# A nanobody against a Lactococcus bacteriocin immunity protein

The binder covers a helical face of a Lactococcus bacteriocin immunity protein, mixing charged and greasy side chains, along with the neighbouring N-terminal strand.

Target: MMGEKQVFNKQKTNDFKDLEREVLSELKDIIENSVTTNFEKEKVSIAVDLIEKGVSLSNVLRRLQITFVGKTQSPALKIFNKKISHYLRESQIFGTAFMGSTTSL

Starting nanobody: EVQLVESGGGLVKPGGSLRLSCAASGFDLYLYSMAWFRQAPGKEREFVSKILLFGSTYYADSVKGRFTISRDNAKNSLYLQMNSLRAEDTAVYYCARMLGVRENDYPIWGQGTLVTVSS

Modelled complex:
């Protein structure tokens, strides 16, 4: 019998792909936003390219976060990074597994 | 403690409407993908609708155009507006917290709320 665990794994995989698609759409919208600076467009475009080439979503998002630590961000990027920061923290992606080896974009 | 509590189920005639609510406690609902599932007697639990981190929504074909998922971050609550209800919509409806980042995360479920669509 295809059990609840098998059904959930299938749905969970679909959710990850759907989330990746959603994040790509948001990042592309940020690139086109009039308030986004040229520097921000450059770094967000790198993030989009890496995700599209198959680099893990969590890796790219964490590197995007690091890129803007201590920097002023346009409103569109600031809102995106704040929400992603909360999401990554709750998913334990900023835990010990990612300390010390991740570089900015 | 993490909890999801569904409410709003009941008996309704075909063509009627109901609004289901899911109150979340112990976590911030807006930081997660959230979903509604349903289980009719003798059937497997099936996907109804989901809302992703940035608000993208998805629906099972059987409910598309009739059901609307939404959330209210201030109330930490998820909703399912069900219109044009049919007998085949009769089921226990479950709210679920979904997270697509960690492979080993399983959904957190609520207790369910019964929706009966009958003449």
């Amino acid at each position: 019998m295809m059990g609840e665990k098998q059904v959930f794994n299938k749905q969970k995989t679909n959710d990850f792909k759907d989330l990746e698609r959603e994040v790509l759409s948001e990042l592309k919208d940020i690139i086109e936003n009039s308030v986004t600076t040229n520097f921000e467009k450059e770094k967000v475009s790198i993030a989009v390219d890496l995700i599209e080439k198959g680099v893990s979503l969590s890796n790219v998002l964490r590197r995007l976060q690091i890129t803007f630590v201590g920097k002023t961000q346009s409103p569109a990027l600031k809102i995106f990074n704040k929400k992603i920061s909360h999401y990554l923290r709750e998913s334990q992606i900023f835990g010990t597994a990612f300390m010390g080896s991740t570089t900015s974009l | 403690e993490v909890q999801l509590v569904e409410s709003g189920g009941g008996l309704v005639k075909p063509g009627g409407s109901l609004r289901l609510s899911c109150a979340a406690s112990g976590f911030d609902l807006y930081l997660y993908s959230m979903a509604w599932f349903r289980q009719a007697p003798g059937k497997e639990r099936e996907f109804v609708s989901k809302i992703l981190l940035f608000g993208s929504t998805y629906y099972a074909d059987s409910v598309k155009g009739r059901f609307t998922i939404s959330r209210d971050n201030a109330k930490n609550s998820l909703y399912l507006q069900m219109n044009s209800l049919r007998a085949e919509d009769t089921a226990v409806y479950y709210c679920a917290r979904m997270l697509g980042v960690r492979e080993n995360d399983y959904p957190i479920w609520g207790q369910g709320t019964l929706v009966t669509v009958s003449s």

All structures and outcomes are computed rather than measured, with each swap's effect inferred from a predicted interface. Numbering is sequential along each chain, not by antibody convention. Each candidate modifies the template, the best design so far, and only improvements carry forward.

## 1. Positions 52 and 53

Problem: Is predicted binding up, down or flat after Leu52 to Tyr and Leu53 to Val?

Solution: Far down. In CDR2, Leu52 rests against target Asp18 and Glu22, and Leu53 against Leu19 and Tyr87. The candidate cannot be placed reliably, and neither swap can be blamed alone.

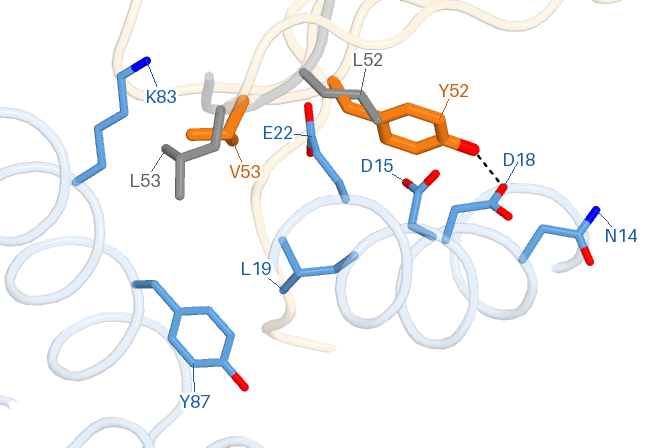
Leu52 to Tyr and Leu53 to Val, old side chains gray and new orange, with target Asp18, Leu19, Glu22 and Tyr87 blue. Only one of the repeated predictions is pictured each time, with dashes for its possible hydrogen bonds; some don't hold up in repeat predictions, and the text doesn't count them.

## 2. Position 104

Problem: Would ordering Asn104 to Gly give me a better binder?

Solution: Yes, by prediction, and it becomes the template. Both CDR3 residues only graze target Lys12, so contacts don't explain the gain. Glycine may let the loop bend more easily.

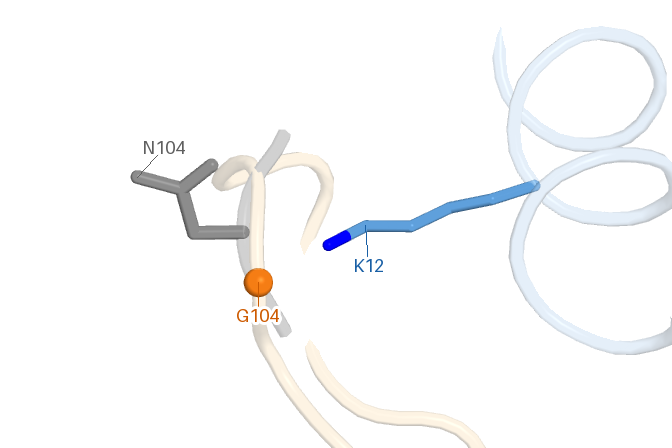
Asn104 to Gly beside target Lys12.

## 3. Positions 54 and 56

Problem: Would Phe54 to Ser with Ser56 to Thr make the binder better?

Solution: Probably not; it looks far worse, with no dependable placement. Binder Phe54 nestles among target Glu22, Glu26, Phe80, Lys83 and Ile84, while Ser56 hydrogen-bonds to Glu22. Serine presumably cannot fill the ring's space.

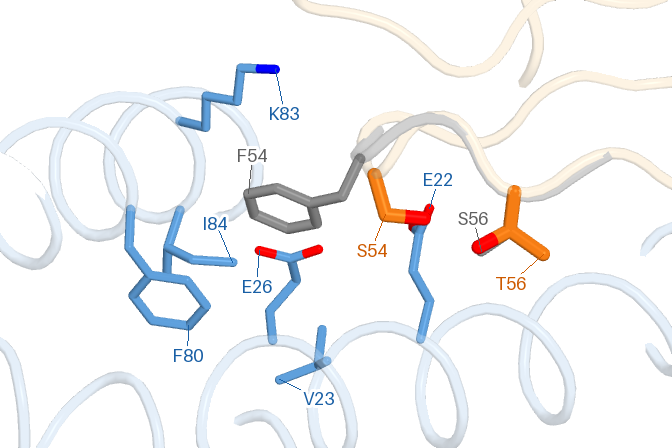
Phe54 to Ser and Ser56 to Thr, laid onto the template's pose, near target Glu22 and Phe80.

## 4. Position 58

Problem: What happens to predicted binding with Tyr58 to Asp?

Solution: It weakens. The binder's tyrosine leans on target Asp18. Aspartate replaces that packing with a nearby negative charge, which likely repels.

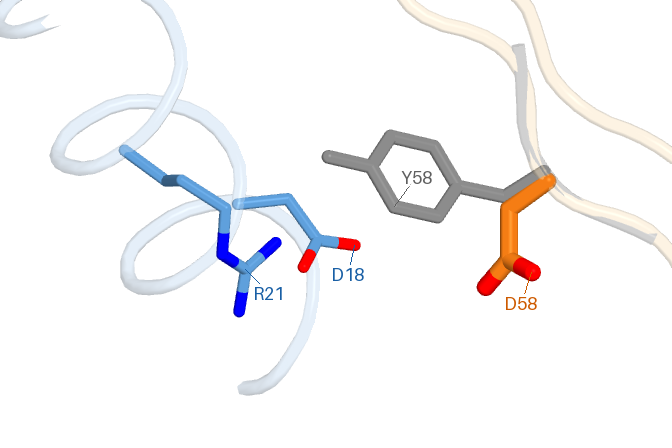
Tyr58 to Asp beside target Asp18 and Arg21.

## 5. Positions 30 and 107

Problem: True or false: Tyr30 to Asp with Pro107 to Ile changes predicted binding very little.

Solution: False; it improves, and both swaps are kept. In CDR1, Asp30 trades tyrosine's contacts with target Lys82 and Lys83 for a salt bridge to Lys83. Ile107 gives up proline's packing against target Phe8 but pairs backbones with Val7, plausibly using the amide hydrogen proline lacks. The binder also shifts, and either swap could be responsible.

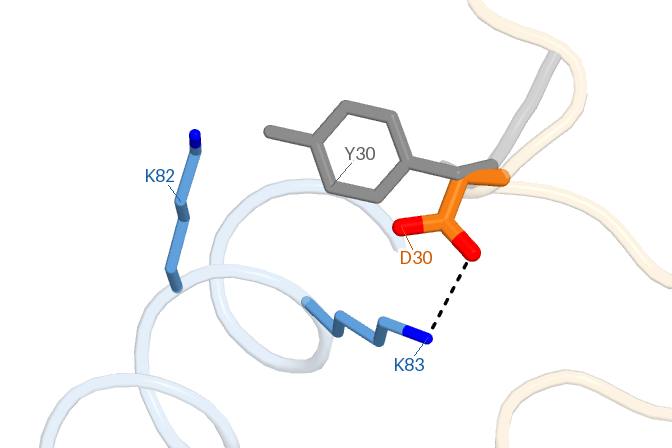
Tyr30 to Asp beside target Lys82 and Lys83.

## 6. Position 53

Problem: Up, down or flat: modelled binding after Leu53 to Lys?

Solution: Sharply down. The binder shifts, and this residue meets target Tyr87 but loses its Lys83 packing and its backbone hydrogen bond to Glu22. A positive charge may sit poorly beside Lys83.

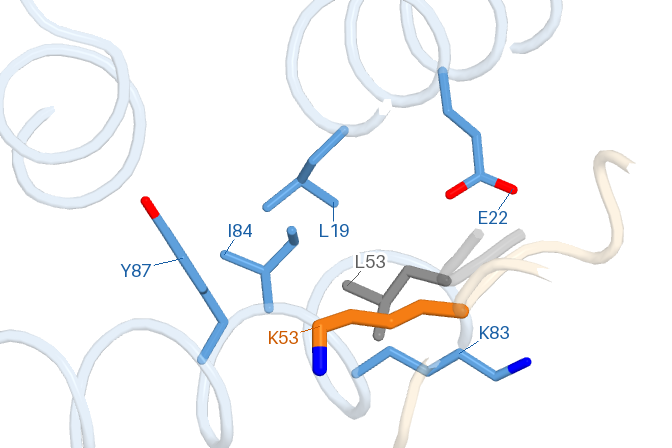
Leu53 to Lys among target Glu22, Lys83 and Tyr87.

## 7. Positions 54 and 106

Problem: Would ordering Phe54 to Tyr with Tyr106 to Leu get me a better binder?

Solution: No, a much worse one is predicted, without a trustworthy pose. The added hydroxyl may crowd Phe54's niche, while leucine removes a ring touching target Gln6, Phe8 and Phe94.

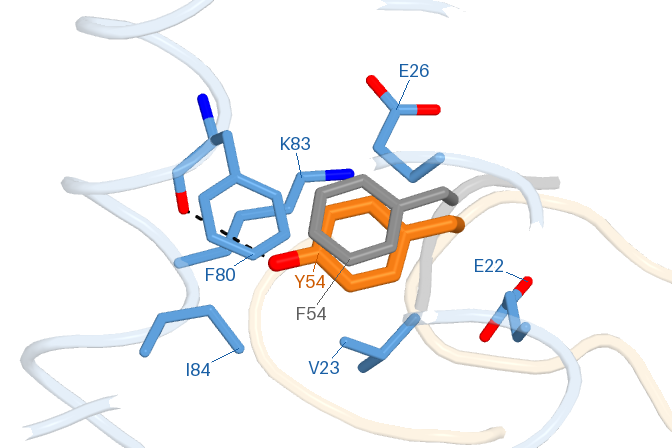
Phe54 to Tyr near target Phe80 and Ile84.

## 8. Position 54

Problem: Would Phe54 to Ser alone improve the binder?

Solution: Probably not; it looks far worse. No convincing complex emerges even with binder Ser56 intact, suggesting that the ring between the target's helices is an anchor.

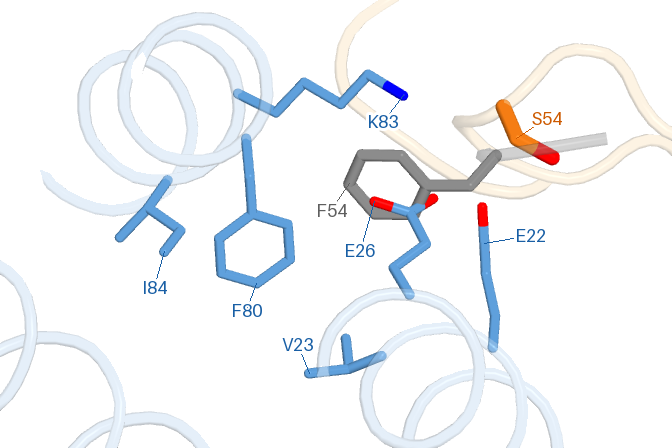
Phe54 to Ser among target Glu22, Phe80 and Ile84.

## 9. Positions 31 and 53

Problem: What happens if we go with Leu31 to His and Leu53 to His?

Solution: Predicted binding gets much weaker, and placement becomes uncertain. Both binder leucines touch target Lys83, and Leu31 also meets His86. Polar rings may fit these spots poorly.

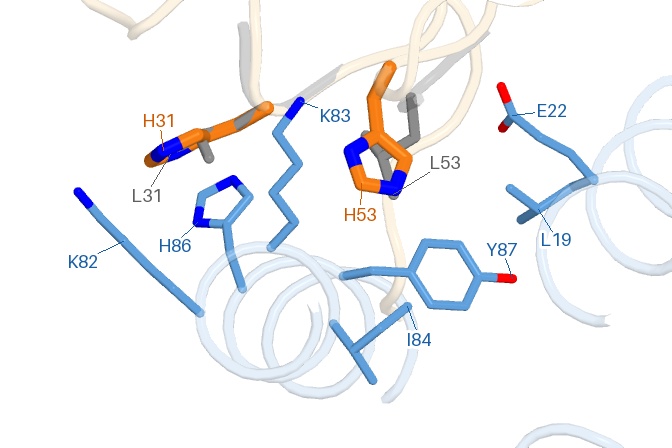
Leu31 to His and Leu53 to His, laid onto the template's pose, near target Lys83 and His86.

## 10. Positions 33 and 105

Problem: True or false: Ser33 to Thr with Asp105 to Glu hardly alters computed binding.

Solution: False; it deteriorates. Neither residue at binder position 33 holds a steady contact. Asp105 pairs backbones with target Asn9 and hydrogen-bonds to Thr13, whereas the longer glutamate merely brushes Val7. Those lost bonds may explain the drop.

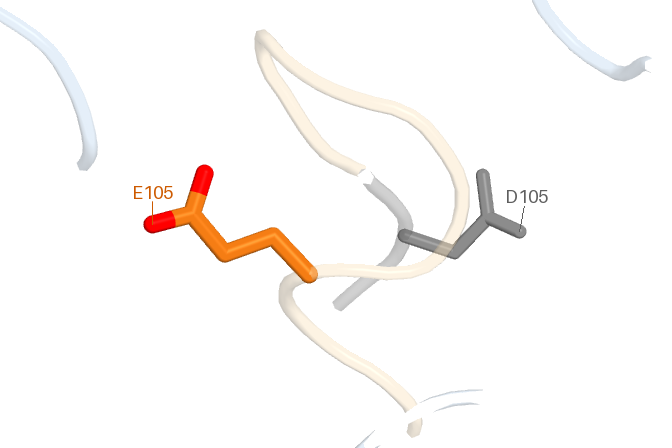
Asp105 to Glu, with the old binder laid onto the new pose and no target residue close enough to draw.

## 11. Positions 101 and 106

Problem: Is predicted binding up, down or flat after Val101 to Phe and Tyr106 to Trp?

Solution: Far down. Where valine touches target Ser91, Phe101 reaches a greasy cluster including Phe16, Leu19 and Leu57. Trp106 keeps target Phe94 but leaves Gln6 and Phe8. The binder shifts and loses its Asn9 pairing, so the bulk may displace CDR3.

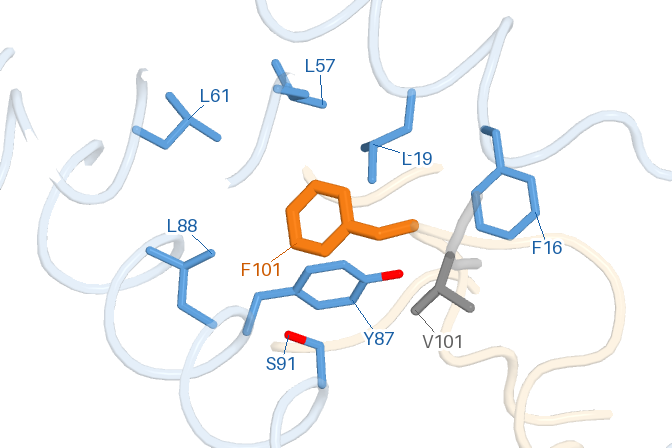
Val101 to Phe among target Phe16, Leu19, Leu57 and Tyr87.

## 12. Positions 33 and 104

Problem: Would ordering Ser33 to Tyr with Gly104 to Tyr give me a better binder?

Solution: No, a worse one is expected. Previously contributing little contact, these positions now touch target Leu19 (Tyr33) and Lys10 and Lys12 (Tyr104). Packing lost elsewhere, including binder Lys50 against target Asp18, may outweigh that.

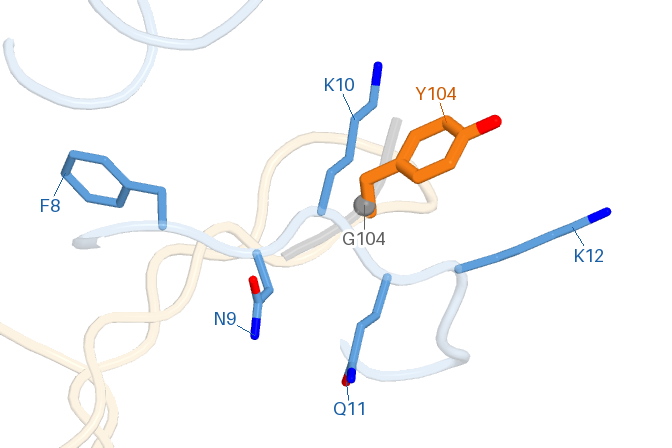
Gly104 to Tyr beside target Lys10 and Lys12.

## 13. Positions 58 and 106

Problem: Would Tyr58 to His with Tyr106 to Leu help the binder?

Solution: Probably not; it looks worse. His58 still meets target Asp18, but Leu106 loses Phe8 and Phe94 and only skims Gln6. The missing ring at 106 is the likelier cause.

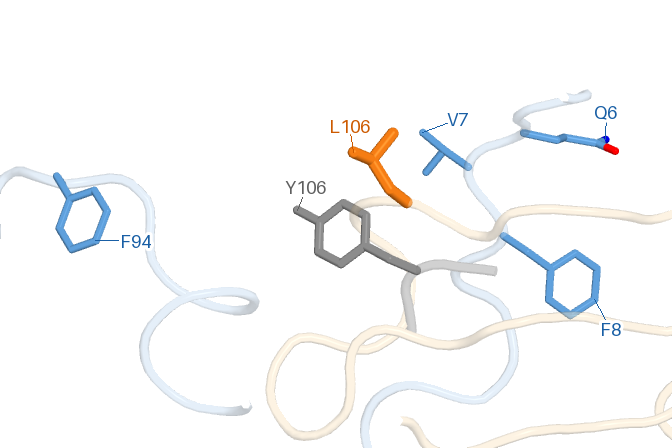
Tyr106 to Leu near target Gln6, Phe8 and Phe94.

## 14. Positions 32 and 106

Problem: What happens to modelled binding with Tyr32 to Asp and Tyr106 to Phe?

Solution: It weakens greatly. Asp32 keeps a hydrogen bond to target His86 but loses tyrosine's packing there and its bond to Glu90, an unwelcoming neighbour for an acid. Phe106 retains only the packing against target Phe94.

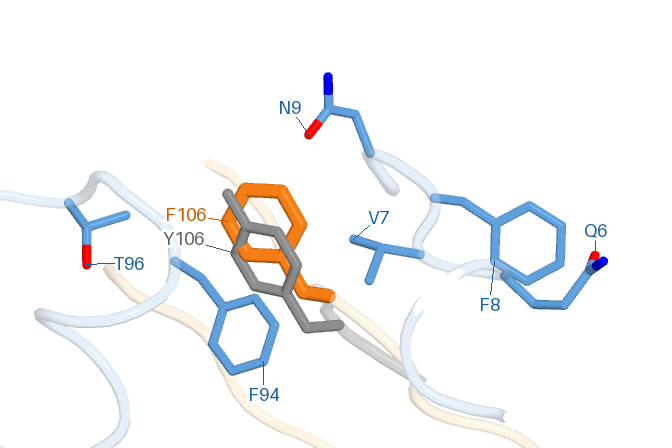
Tyr106 to Phe near target Phe8 and Phe94.

## 15. Positions 56 and 107

Problem: True or false: Ser56 to Tyr with Ile107 to Trp leaves predicted binding nearly unchanged.

Solution: False; it deteriorates badly. Tyr56 hydrogen-bonds to target Ser25 and Glu26 instead of Glu22, which also loses its bonds to the binder's Leu53 and Gly55 backbones. Trp107 no longer pairs with target Val7. Bulk seems to unsettle both loops.

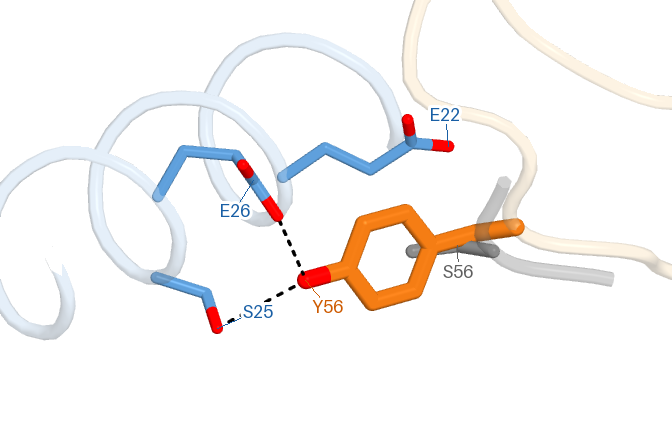
Ser56 to Tyr beside target Glu22, Ser25 and Glu26.

## 16. Positions 53 and 98

Problem: Up, down or flat: computed binding after Leu53 to Glu and Met98 to Tyr?

Solution: Steeply down, with no reliable pose. Glutamate may repel target Glu22, which Leu53's backbone engages, and tyrosine may not fit where methionine meets target Asp15.

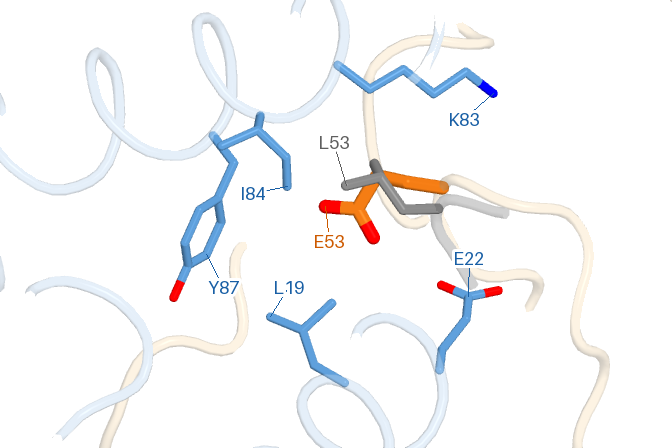
Leu53 to Glu near target Glu22 and Lys83.

## 17. Positions 31 and 100

Problem: Would ordering Leu31 to Val with Gly100 to Val get me a better binder?

Solution: Yes, according to the prediction, and both join the template. Val31 keeps target His86 but releases Lys83. Val100 preserves glycine's backbone bond to target Tyr87 and adds packing against Asp15, Phe16 and Leu19. Covering that largely greasy patch plausibly helps, though neither swap is tested alone.

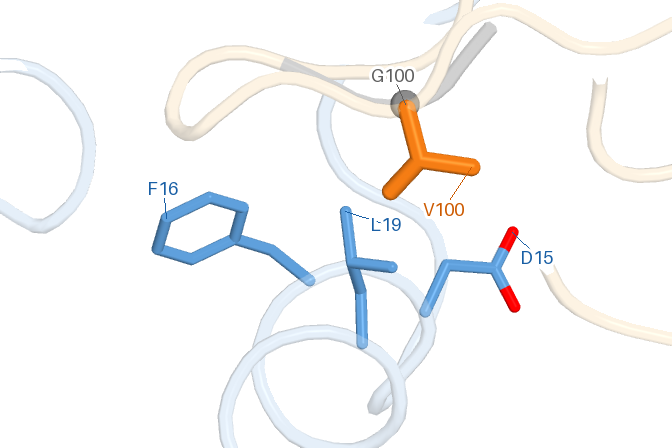
Gly100 to Val against target Asp15, Phe16 and Leu19.

## 18. Position 106

Problem: Would Tyr106 to Phe alone make the binder better?

Solution: Probably not; it looks about the same, so tyrosine stays. The ring still touches target Gln6, Phe8 and Phe94, and the lost hydrogen bond to Phe94's backbone seems dispensable. This points to Asp32 as candidate 14's trouble, although the template differs.

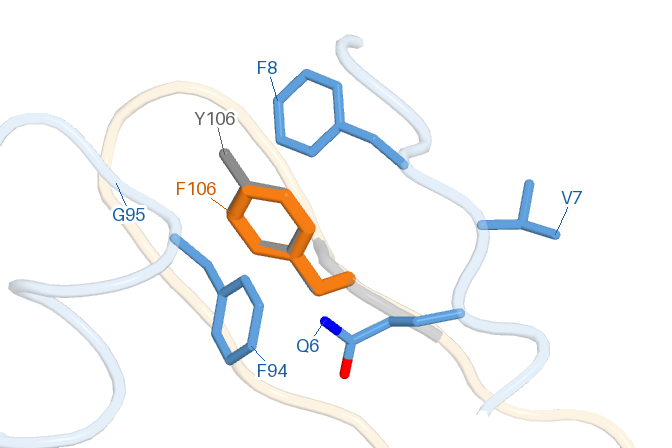
Tyr106 to Phe among target Gln6, Phe8 and Phe94.

## What does this target want?

Candidate 17 is best overall, with far better predicted binding than the start. It carries Tyr30 to Asp, Leu31 to Val, Gly100 to Val, Asn104 to Gly and Pro107 to Ile.

Final nanobody: EVQLVESGGGLVKPGGSLRLSCAASGFDLDVYSMAWFRQAPGKEREFVSKILLFGSTYYADSVKGRFTISRDNAKNSLYLQMNSLRAEDTAVYYCARMLVVREGDYIIWGQGTLVTVSS

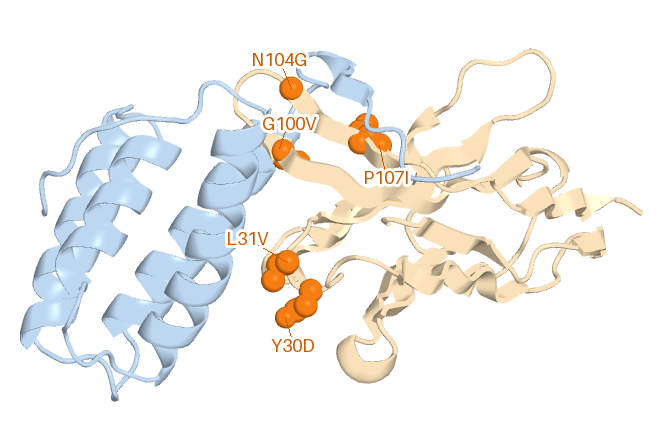
The final complex, target pale blue and binder pale orange, with side chains changed from the start as orange spheres.

In CDR2, the predictions favor hydrophobic Leu53 and Phe54 against the helices, small Ser56 bonding to target Glu22, and Tyr58 on target Asp18. Charges complement each other: binder Lys50 meets Asp15 and Asp18, and binder Asp30 meets Lys83. Binder Tyr32 spans target His86 and Glu90.

In CDR3, they favor compact, greasy Val100, glycine at 104, a tyrosine or phenylalanine ring at 106, and Asp105 and Ile107 pairing backbones with the target's strand.

They disfavor charge at binder position 53, serine at 54, and acids at 58 and probably 32. Candidates that introduce bulkier aromatics fare worse here, even when they make new contacts.